# Fitting a Minibinder to a Methyltransferase DNA-Binding Domain

A site that mixes hydrophobic side chains, positive charges and exposed backbone poses a chemical problem: a binder must cover the nonpolar surface without stranding polar groups away from water. Here the site belongs to a methylated-DNA-[protein]-cysteine S-methyltransferase DNA binding domain-containing protein from the Terrabacteria group. The binder has 63 residues and three helices.

Target sequence: MDLIGGQRQGRESRIPGIIERIRSIPRGCVQTYGGIDPEAPRLVGRVLATTHLGLPWHRVVRADGTIPKGVVQRRLLAKEGVPMHGDRVDLDRARAQDPRRPRQTPTHA

Starting binder: SKEEREIREGLLMLVRRYRAENYPPGEKLSKEQWEEIYRSIVETMDLTEKEKRILKEVIKELQ

Folding the sequences together gives this model.
């Protein structure tokens, strides 16, 4: 029994928003699992693993910039010009920002 | 190996994306359509011979 009301926010209700946020990641940018859904980053991963939609899954990376799908994902990101530090995405340069928020302060996680 | 598993998963995701972008969901694809997916991925990615072999295995499993 969830004491916080997690039952009322069934995981299925979050999926459309997760999909929309993934679709909205611009070419050349990335987002982290937590950046897409801070309350359900594991659900983000499951959506990507099970969806039959043509989502830009390669633009979703881990919080430390590591790439879960290895060299294939890295090559897709490189073709889009995503800034890299070795095998990791340079999140300070590559993380997508809301176009309505020109704030330049470095984001935390 | 773990490295091959990561390559396989990435290629699987790429095949699923190509299929979703080009063909109706749930439709059984012809041999020619699967060959087109293979060639499109090879032409847009700079795959090693090992990766091409894994891609063929992934596509075979999806057929």
């Amino acid at each position: 029994m969830d004491l916080i009301g997690g039952q009322r926010q069934g995981r299925e209700s979050r999926i459309p928003g997760i999909i929309e946020r993934i679709r909205s990641i611009p070419r050349g940018c990335v987002q982290t699992y937590g950046g897409i859904d801070p309350e359900a980053p594991r659900l983000v991963g499951r959506v990507l693993a099970t969806t039959h939609l043509g989502l830009p899954w390669h633009r979703v990376v881990r919080a430390d910039g590591t790439i879960p799908k290895g060299v294939v994902q890295r090559r897709l990101l490189a073709k889009e010009g995503v800034p890299m530090h070795g095998d990791r995405v340079d999140l300070d340069r590559a993380r997508a920002q809301d176009p309505r928020r020109p704030r330049q302060t470095p984001t935390h996680a | 190996s773990k490295e091959e598993r990561e390559i396989r998963e990435g290629l699987l995701m790429l095949v699923r994306r190509y299929r979703a972008e080009n063909y109706p969901p749930g439709e059984k694809l012809s041999k020619e359509q699967w060959e087109e997916i293979y060639r499109s991925i090879v032409e847009t990615m700079d795959l090693t011979e090992k990766e091409k072999r894994i891609l063929k295995e992934v596509i075979k499993e999806l057929q």

All structures here are modeled, so every effect on binding is a prediction rather than a measurement. Each variant is made from, and compared with, the running best, which is initially the starting binder.

## 1. Glu21 to Asn

Consider Glu21 to Asn, in the binder's first helix, where the glutamate only grazes target Gly54. Predicted affinity is sharply lowered. The variant has no reliable bound arrangement, and so slight an original contact does not explain the loss. Glu21 stays.

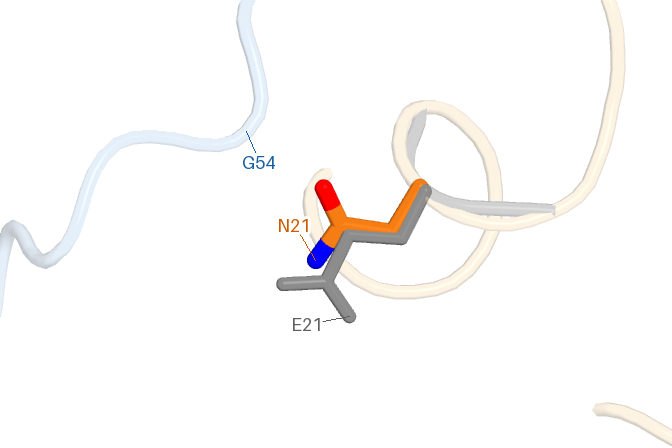
Glu21 to Asn near target Gly54, overlaid on the earlier pose, with the old side chain gray, the new one orange and target residues blue. These views use one predicted model apiece and draw its polar contacts as dashes; some don't hold up in repeat predictions, and the text doesn't count them.

## 2. Arg16 to Lys and Leu47 to Arg

Binder Arg16, in helix 1, hydrogen-bonds to the backbone of target Ala49, while the binder's loop residue Leu47 brushes target Arg75. The computed effect of changing them to Lys and Arg, respectively, is strongly detrimental. No convincing complex emerges. An arginine beside target Arg75 could be repelled, but this pair cannot separate the two effects. Neither change is kept.

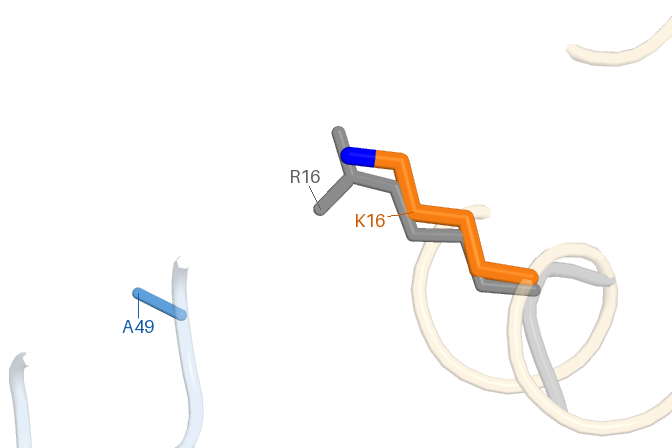
Arg16 to Lys near target Ala49, overlaid on the earlier pose.

## 3. Glu6 to Lys and Glu51 to Asp

Binder Glu6, in helix 1, skims the target loop at Pro68, Lys69 and Gly70. Binder Glu51, in helix 3, forms a salt bridge with target Arg75. Applied together, Glu6 to Lys and Glu51 to Asp are predicted to disfavor binding. The binder's placement becomes uncertain. Repulsion from target Lys69, an acid too short for the salt bridge, or both could be responsible. Both glutamates stay.

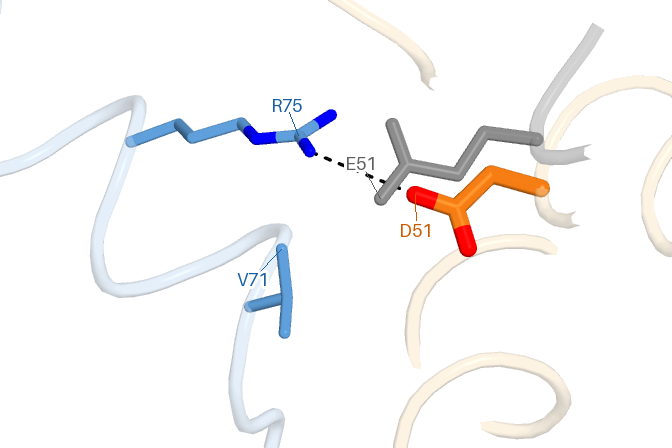
Glu51 to Asp, with target Val71 and Arg75.

## 4. Asp46 to Glu

This change lengthens an acidic residue in a binder loop that makes only glancing contact with target Arg75. Predicted affinity is essentially flat. Glu46 hydrogen-bonds to that arginine through its backbone, which suggests that the longer side chain itself adds little. Asp46 is retained.

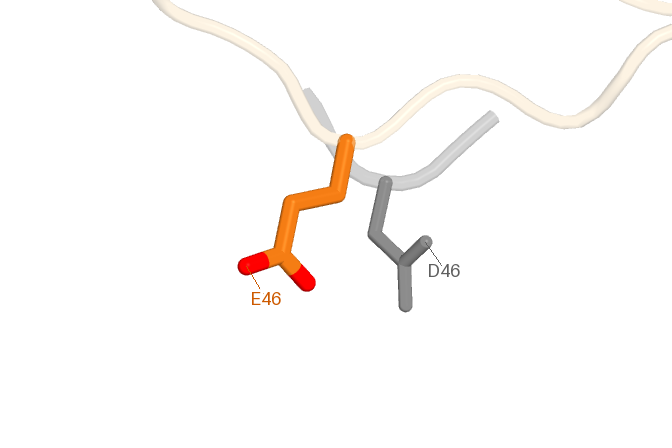
Asp46 to Glu, with no target residue near enough to show.

## 5. Gly10 to Tyr

Binder Gly10, in helix 1, lies in faint contact with target Trp57, Lys69 and Val72. The tyrosine variant shows greatly reduced binding in the model and lacks a well-defined position on the target. Glycine probably lets the helix approach closely, leaving no room for an aromatic ring. The change is discarded.

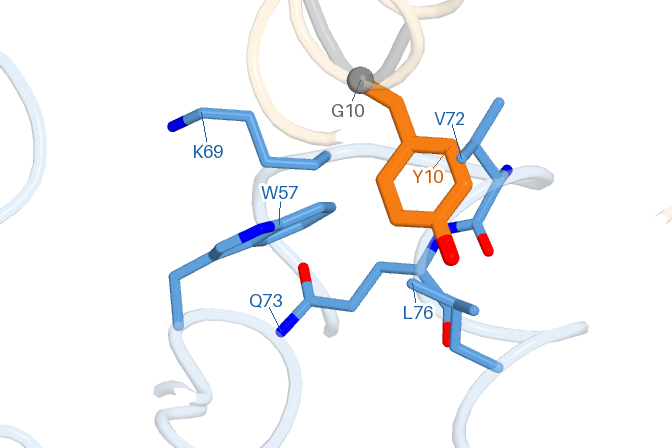
Gly10 to Tyr, overlaid on the earlier pose, among target Trp57, Lys69, Val72, Gln73 and Leu76.

## 6. Arg16 to Lys

Binder Arg16, which hydrogen-bonds to the backbone of target Ala49, now changes to Lys alone. The binder is expected to hold the target about as tightly as before. Lysine, also a long hydrogen-bond donor, makes the same bond. This points to Leu47 to Arg as the likely source of the loss in variant 2. With no gain, Arg16 remains.

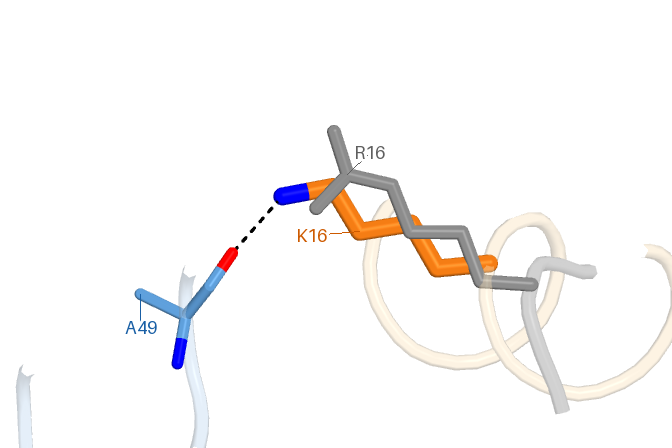
Arg16 to Lys beside target Ala49.

## 7. Leu14 to Met

Consider Leu14 to Met, where the binder's first helix rests against target Trp57, Val72 and Leu76. Relative to the running best, predicted affinity is raised. Met14 keeps the contacts with Trp57 and Leu76, while binder Met45 picks up target Val72. Methionine is unbranched and flexible, so it may let this hydrophobic cluster settle more comfortably. This variant becomes the running best.

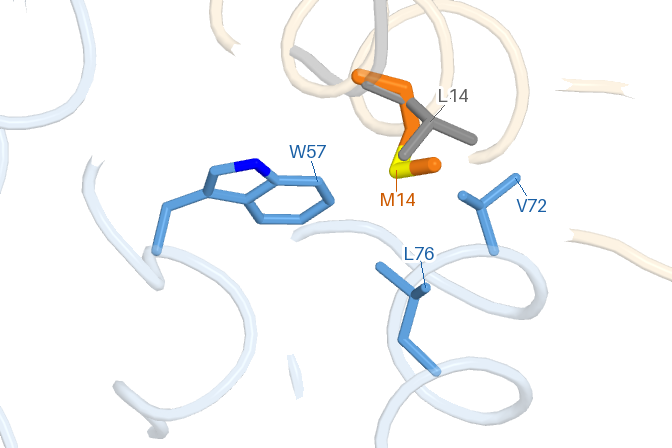
Leu14 to Met, with target Trp57, Val72 and Leu76.

## 8. Met45 to Arg

Binder Met45, in helix 2, now lies against target Val72, Arg75 and Leu76. The predicted effect of changing it to Arg is severely detrimental. The model gives no dependable complex. A plausible reason is that the change puts a positive charge on a nonpolar patch, close to the target's own Arg75 and Lys79. It is not kept.

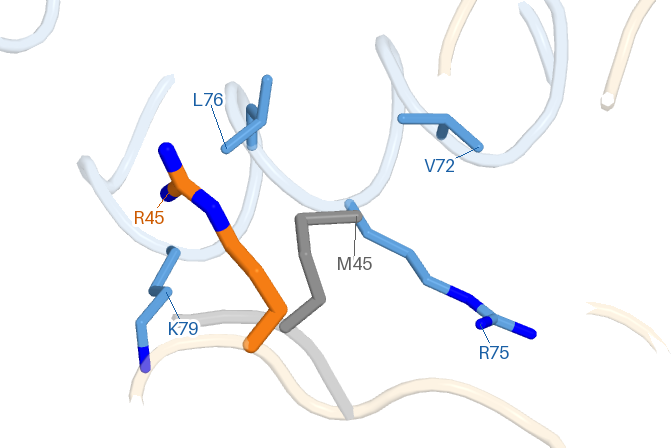
Met45 to Arg, overlaid on the earlier pose, with target Val72, Arg75, Leu76 and Lys79.

## 9. Asp46 to Ser

In the running best, binder Asp46 hydrogen-bonds through its backbone to target Arg75. Changing it to Ser is computed to be roughly neutral for binding. Serine retains only a marginal contact with the arginine, so neither the charge nor that hydrogen bond appears decisive. Asp46 stays.

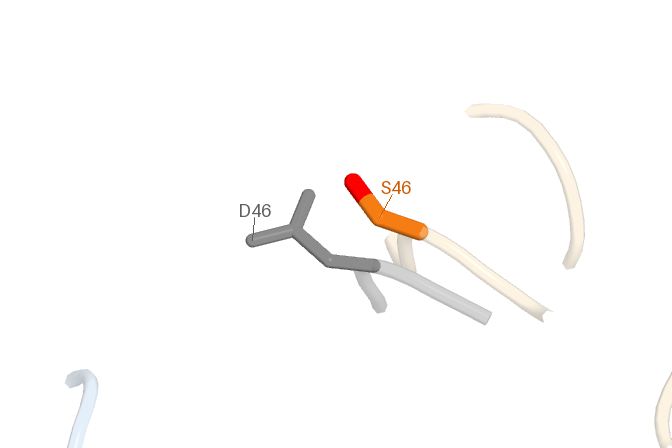
Asp46 to Ser, with no target residue within drawing range.

## 10. Thr48 to Trp

Tryptophan replaces Thr48, a binder loop residue that just reaches target Arg75. Predicted affinity falls steeply, and the variant cannot be placed with confidence. The large ring might crowd the arginine or disturb the loop, but the contacts do not establish a cause. Thr48 is retained.

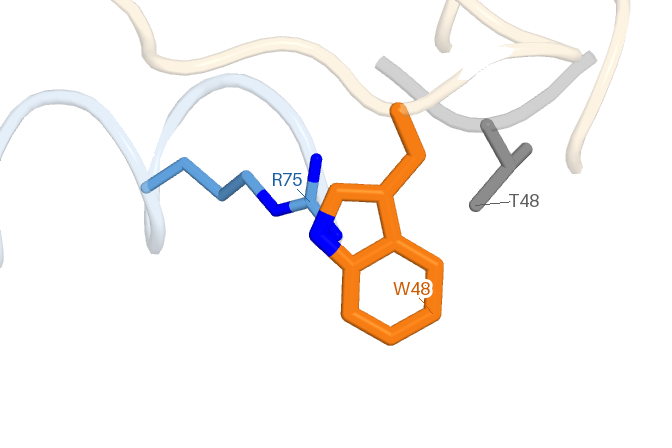
Thr48 to Trp near target Arg75.

## 11. Arg17 to Asn and Met45 to Leu

Binder Arg17, in helix 1, rests on target Gly54 and hydrogen-bonds to target His58, while binder Met45 contacts target Val72, Arg75 and Leu76. The variant with Asn17 and Leu45 shows greatly improved predicted binding.

Asn17 still meets Gly54 but now hydrogen-bonds to the backbone of target Leu55, and Leu45 sits against target Leu76. A short amide suits exposed loop backbone and has less mobility to lose than arginine, while leucine keeps position 45 nonpolar. Either change or both may supply the gain. Both enter the running best.

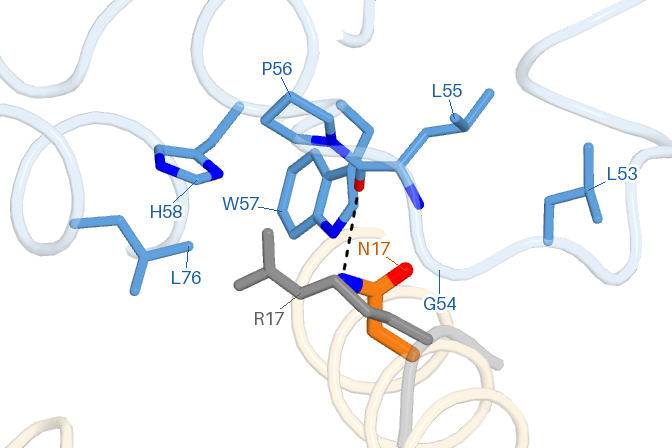
Arg17 to Asn, with target Leu53 through His58 and Leu76.

## 12. Gly10 to Trp

Binder Gly10 still lightly touches target Trp57, Lys69 and Val72. Changing it to Trp is expected to weaken the binder's hold drastically. As with tyrosine, no trustworthy bound structure results, which supports the inference that large rings do not fit here. Gly10 stays.

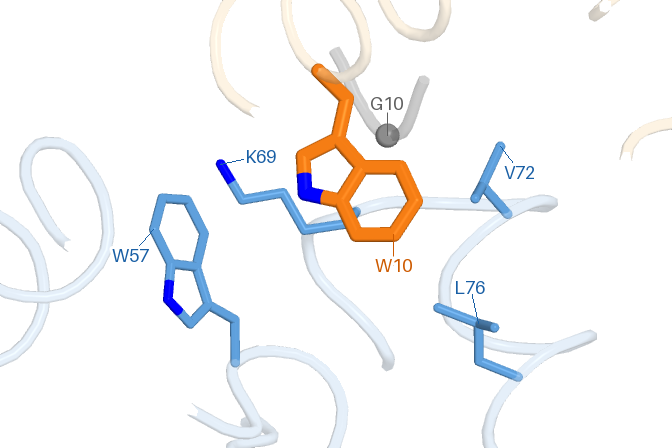
Gly10 to Trp, with target Trp57, Lys69, Val72 and Leu76.

## 13. Glu51 to Ser

Consider Glu51 to Ser, at the binder position that forms a salt bridge with target Arg75. Predicted affinity is greatly lowered. Ser51 makes no persistent contact, and the binder shifts on the target. The ion pair probably helps anchor helix 3, a role that a short, neutral side chain cannot fill. The change is dropped.

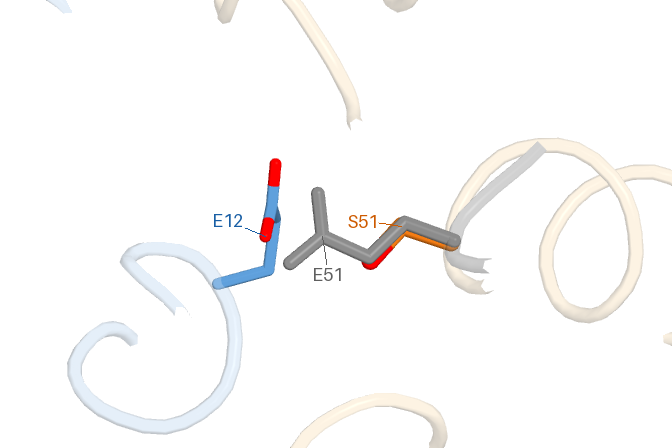
Glu51 to Ser, with the earlier binder overlaid on the new pose and target Glu12 shown.

## 14. Glu51 to Phe

Binder Glu51, the charged partner of target Arg75, changes this time to Phe. The modeled effect on binding is detrimental, though less so than with serine. Phe51 leans on target Val71, and this nonpolar contact may partly offset the lost salt bridge. Glu51 remains.

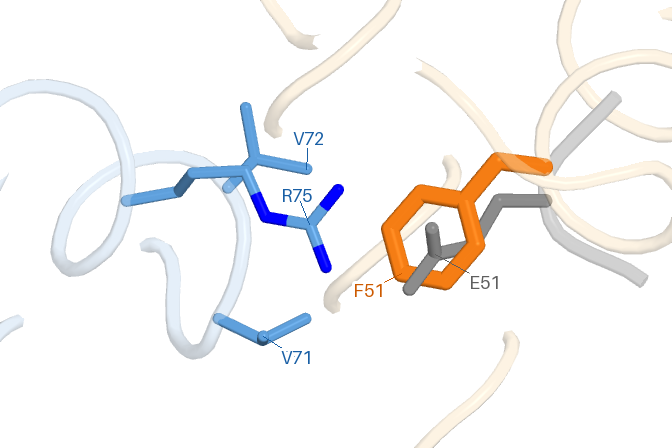
Glu51 to Phe, with target Val71, Val72 and Arg75.

## 15. Ala20 to Glu

Binder Ala20, in helix 1, sits against target Leu53. Applied to the running best, Ala20 to Glu strongly disfavors predicted binding. Glu20 touches the same leucine, so the contacts alone do not explain the loss. The cost may lie in drawing a carboxylate out of water beside a hydrophobic side chain. Ala20 is kept.

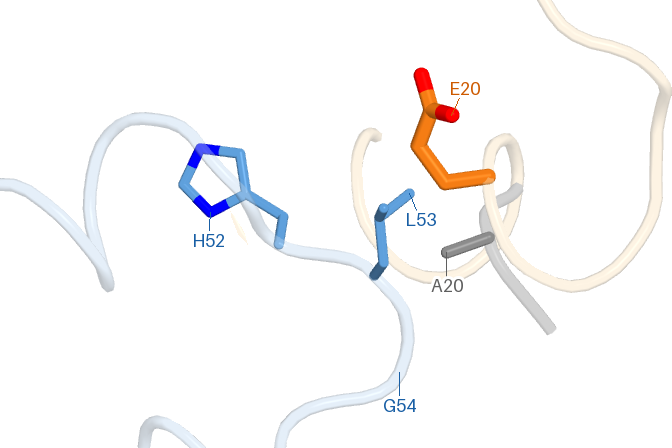
Ala20 to Glu, with target His52, Leu53 and Gly54.

## 16. Glu9 to Gly and Glu21 to Asn

In the binder's first helix, Glu9 lies along target Lys69 and forms a salt bridge with it, while Glu21 grazes target Gly54. With Gly9 and Asn21 in their places, predicted affinity stays about level.

Each new residue makes only slight contact with the same partner, so this salt bridge seems dispensable here. Glu21 to Asn alone gives a large predicted loss in variant 1, which suggests that its effect depends on Gly9 or on the changes adopted since. Neither change is carried forward.

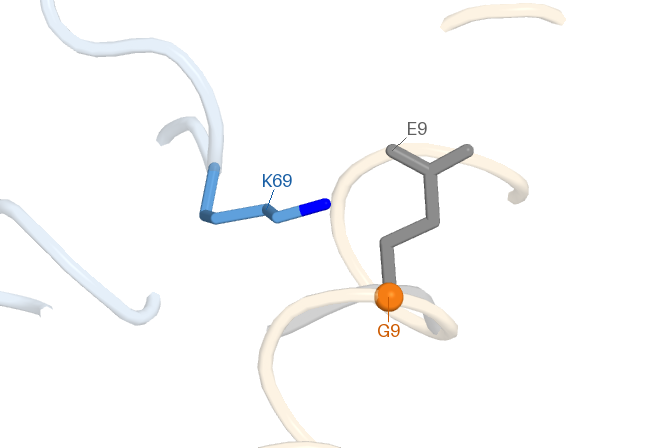
Glu9 to Gly beside target Lys69.

## 17. Ile7 to Thr

Binder Ile7, in helix 1, contacts target Val71. Changing it to Thr is predicted to tighten the binder's hold. Thr7 keeps that contact, and binder Met14 now also reaches target Val72. Threonine is beta-branched like isoleucine but smaller, which may let the helix seat more closely. The change is adopted.

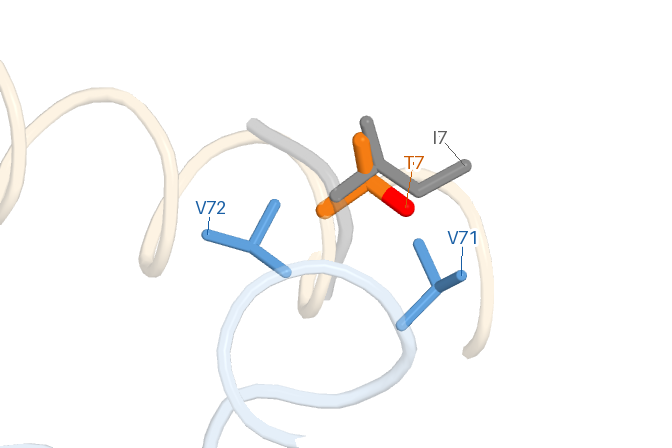
Ile7 to Thr, with target Val71 and Val72.

## The final design

Variant 17 is the best design overall, combining Ile7 to Thr, Leu14 to Met, Arg17 to Asn and Met45 to Leu. Its predicted binding is far better than that of the starting binder, and its interface is modeled with confidence.

Final binder: SKEERETREGLLMMVRNYRAENYPPGEKLSKEQWEEIYRSIVETLDLTEKEKRILKEVIKELQ

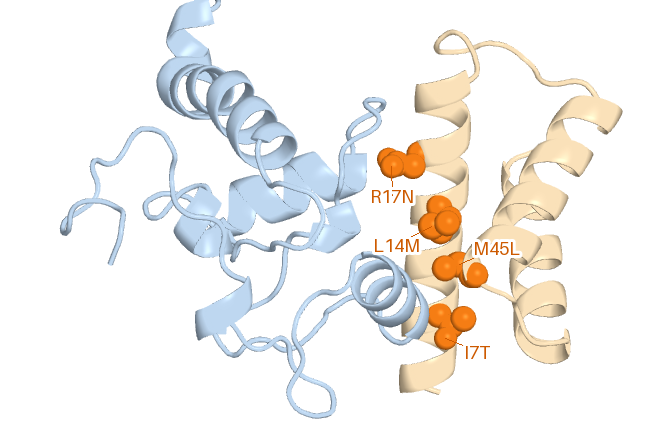
The final complex, with the target pale blue, the binder pale orange and side chains that differ from the start as orange spheres.

## What this target wants from a binder

The predictions favor a nonpolar center over target Trp57, Val72 and Leu76, supplied by binder Leu11, Met13, Met14 and Leu45. Methionine is preferred to leucine at position 14, and threonine to isoleucine at position 7, opposite target Val71. Glycine at 10 and alanine at 20 are favored over the larger residues tried.

Around this center, the favored design makes specific polar contacts. Binder Glu51 pairs with target Arg75 and appears to matter more than the pairing of binder Glu9 with target Lys69. Either Arg or Lys at binder position 16 serves the backbone of target Ala49. Binder Asn17 meets the backbone of target Leu55, although its predicted benefit is seen only together with Leu45. The backbones of binder Thr44 and Leu45 add hydrogen bonds to target Lys79 and Arg75, respectively, while position 46 tolerates Asp, Glu or Ser.

On the binder, the predictions argue against large rings at 10, tryptophan at 48, glutamate at 20, arginine at 45 and probably 47, and giving up the glutamate at 51. Asparagine at 21 is a risk that seems to depend on the surrounding sequence.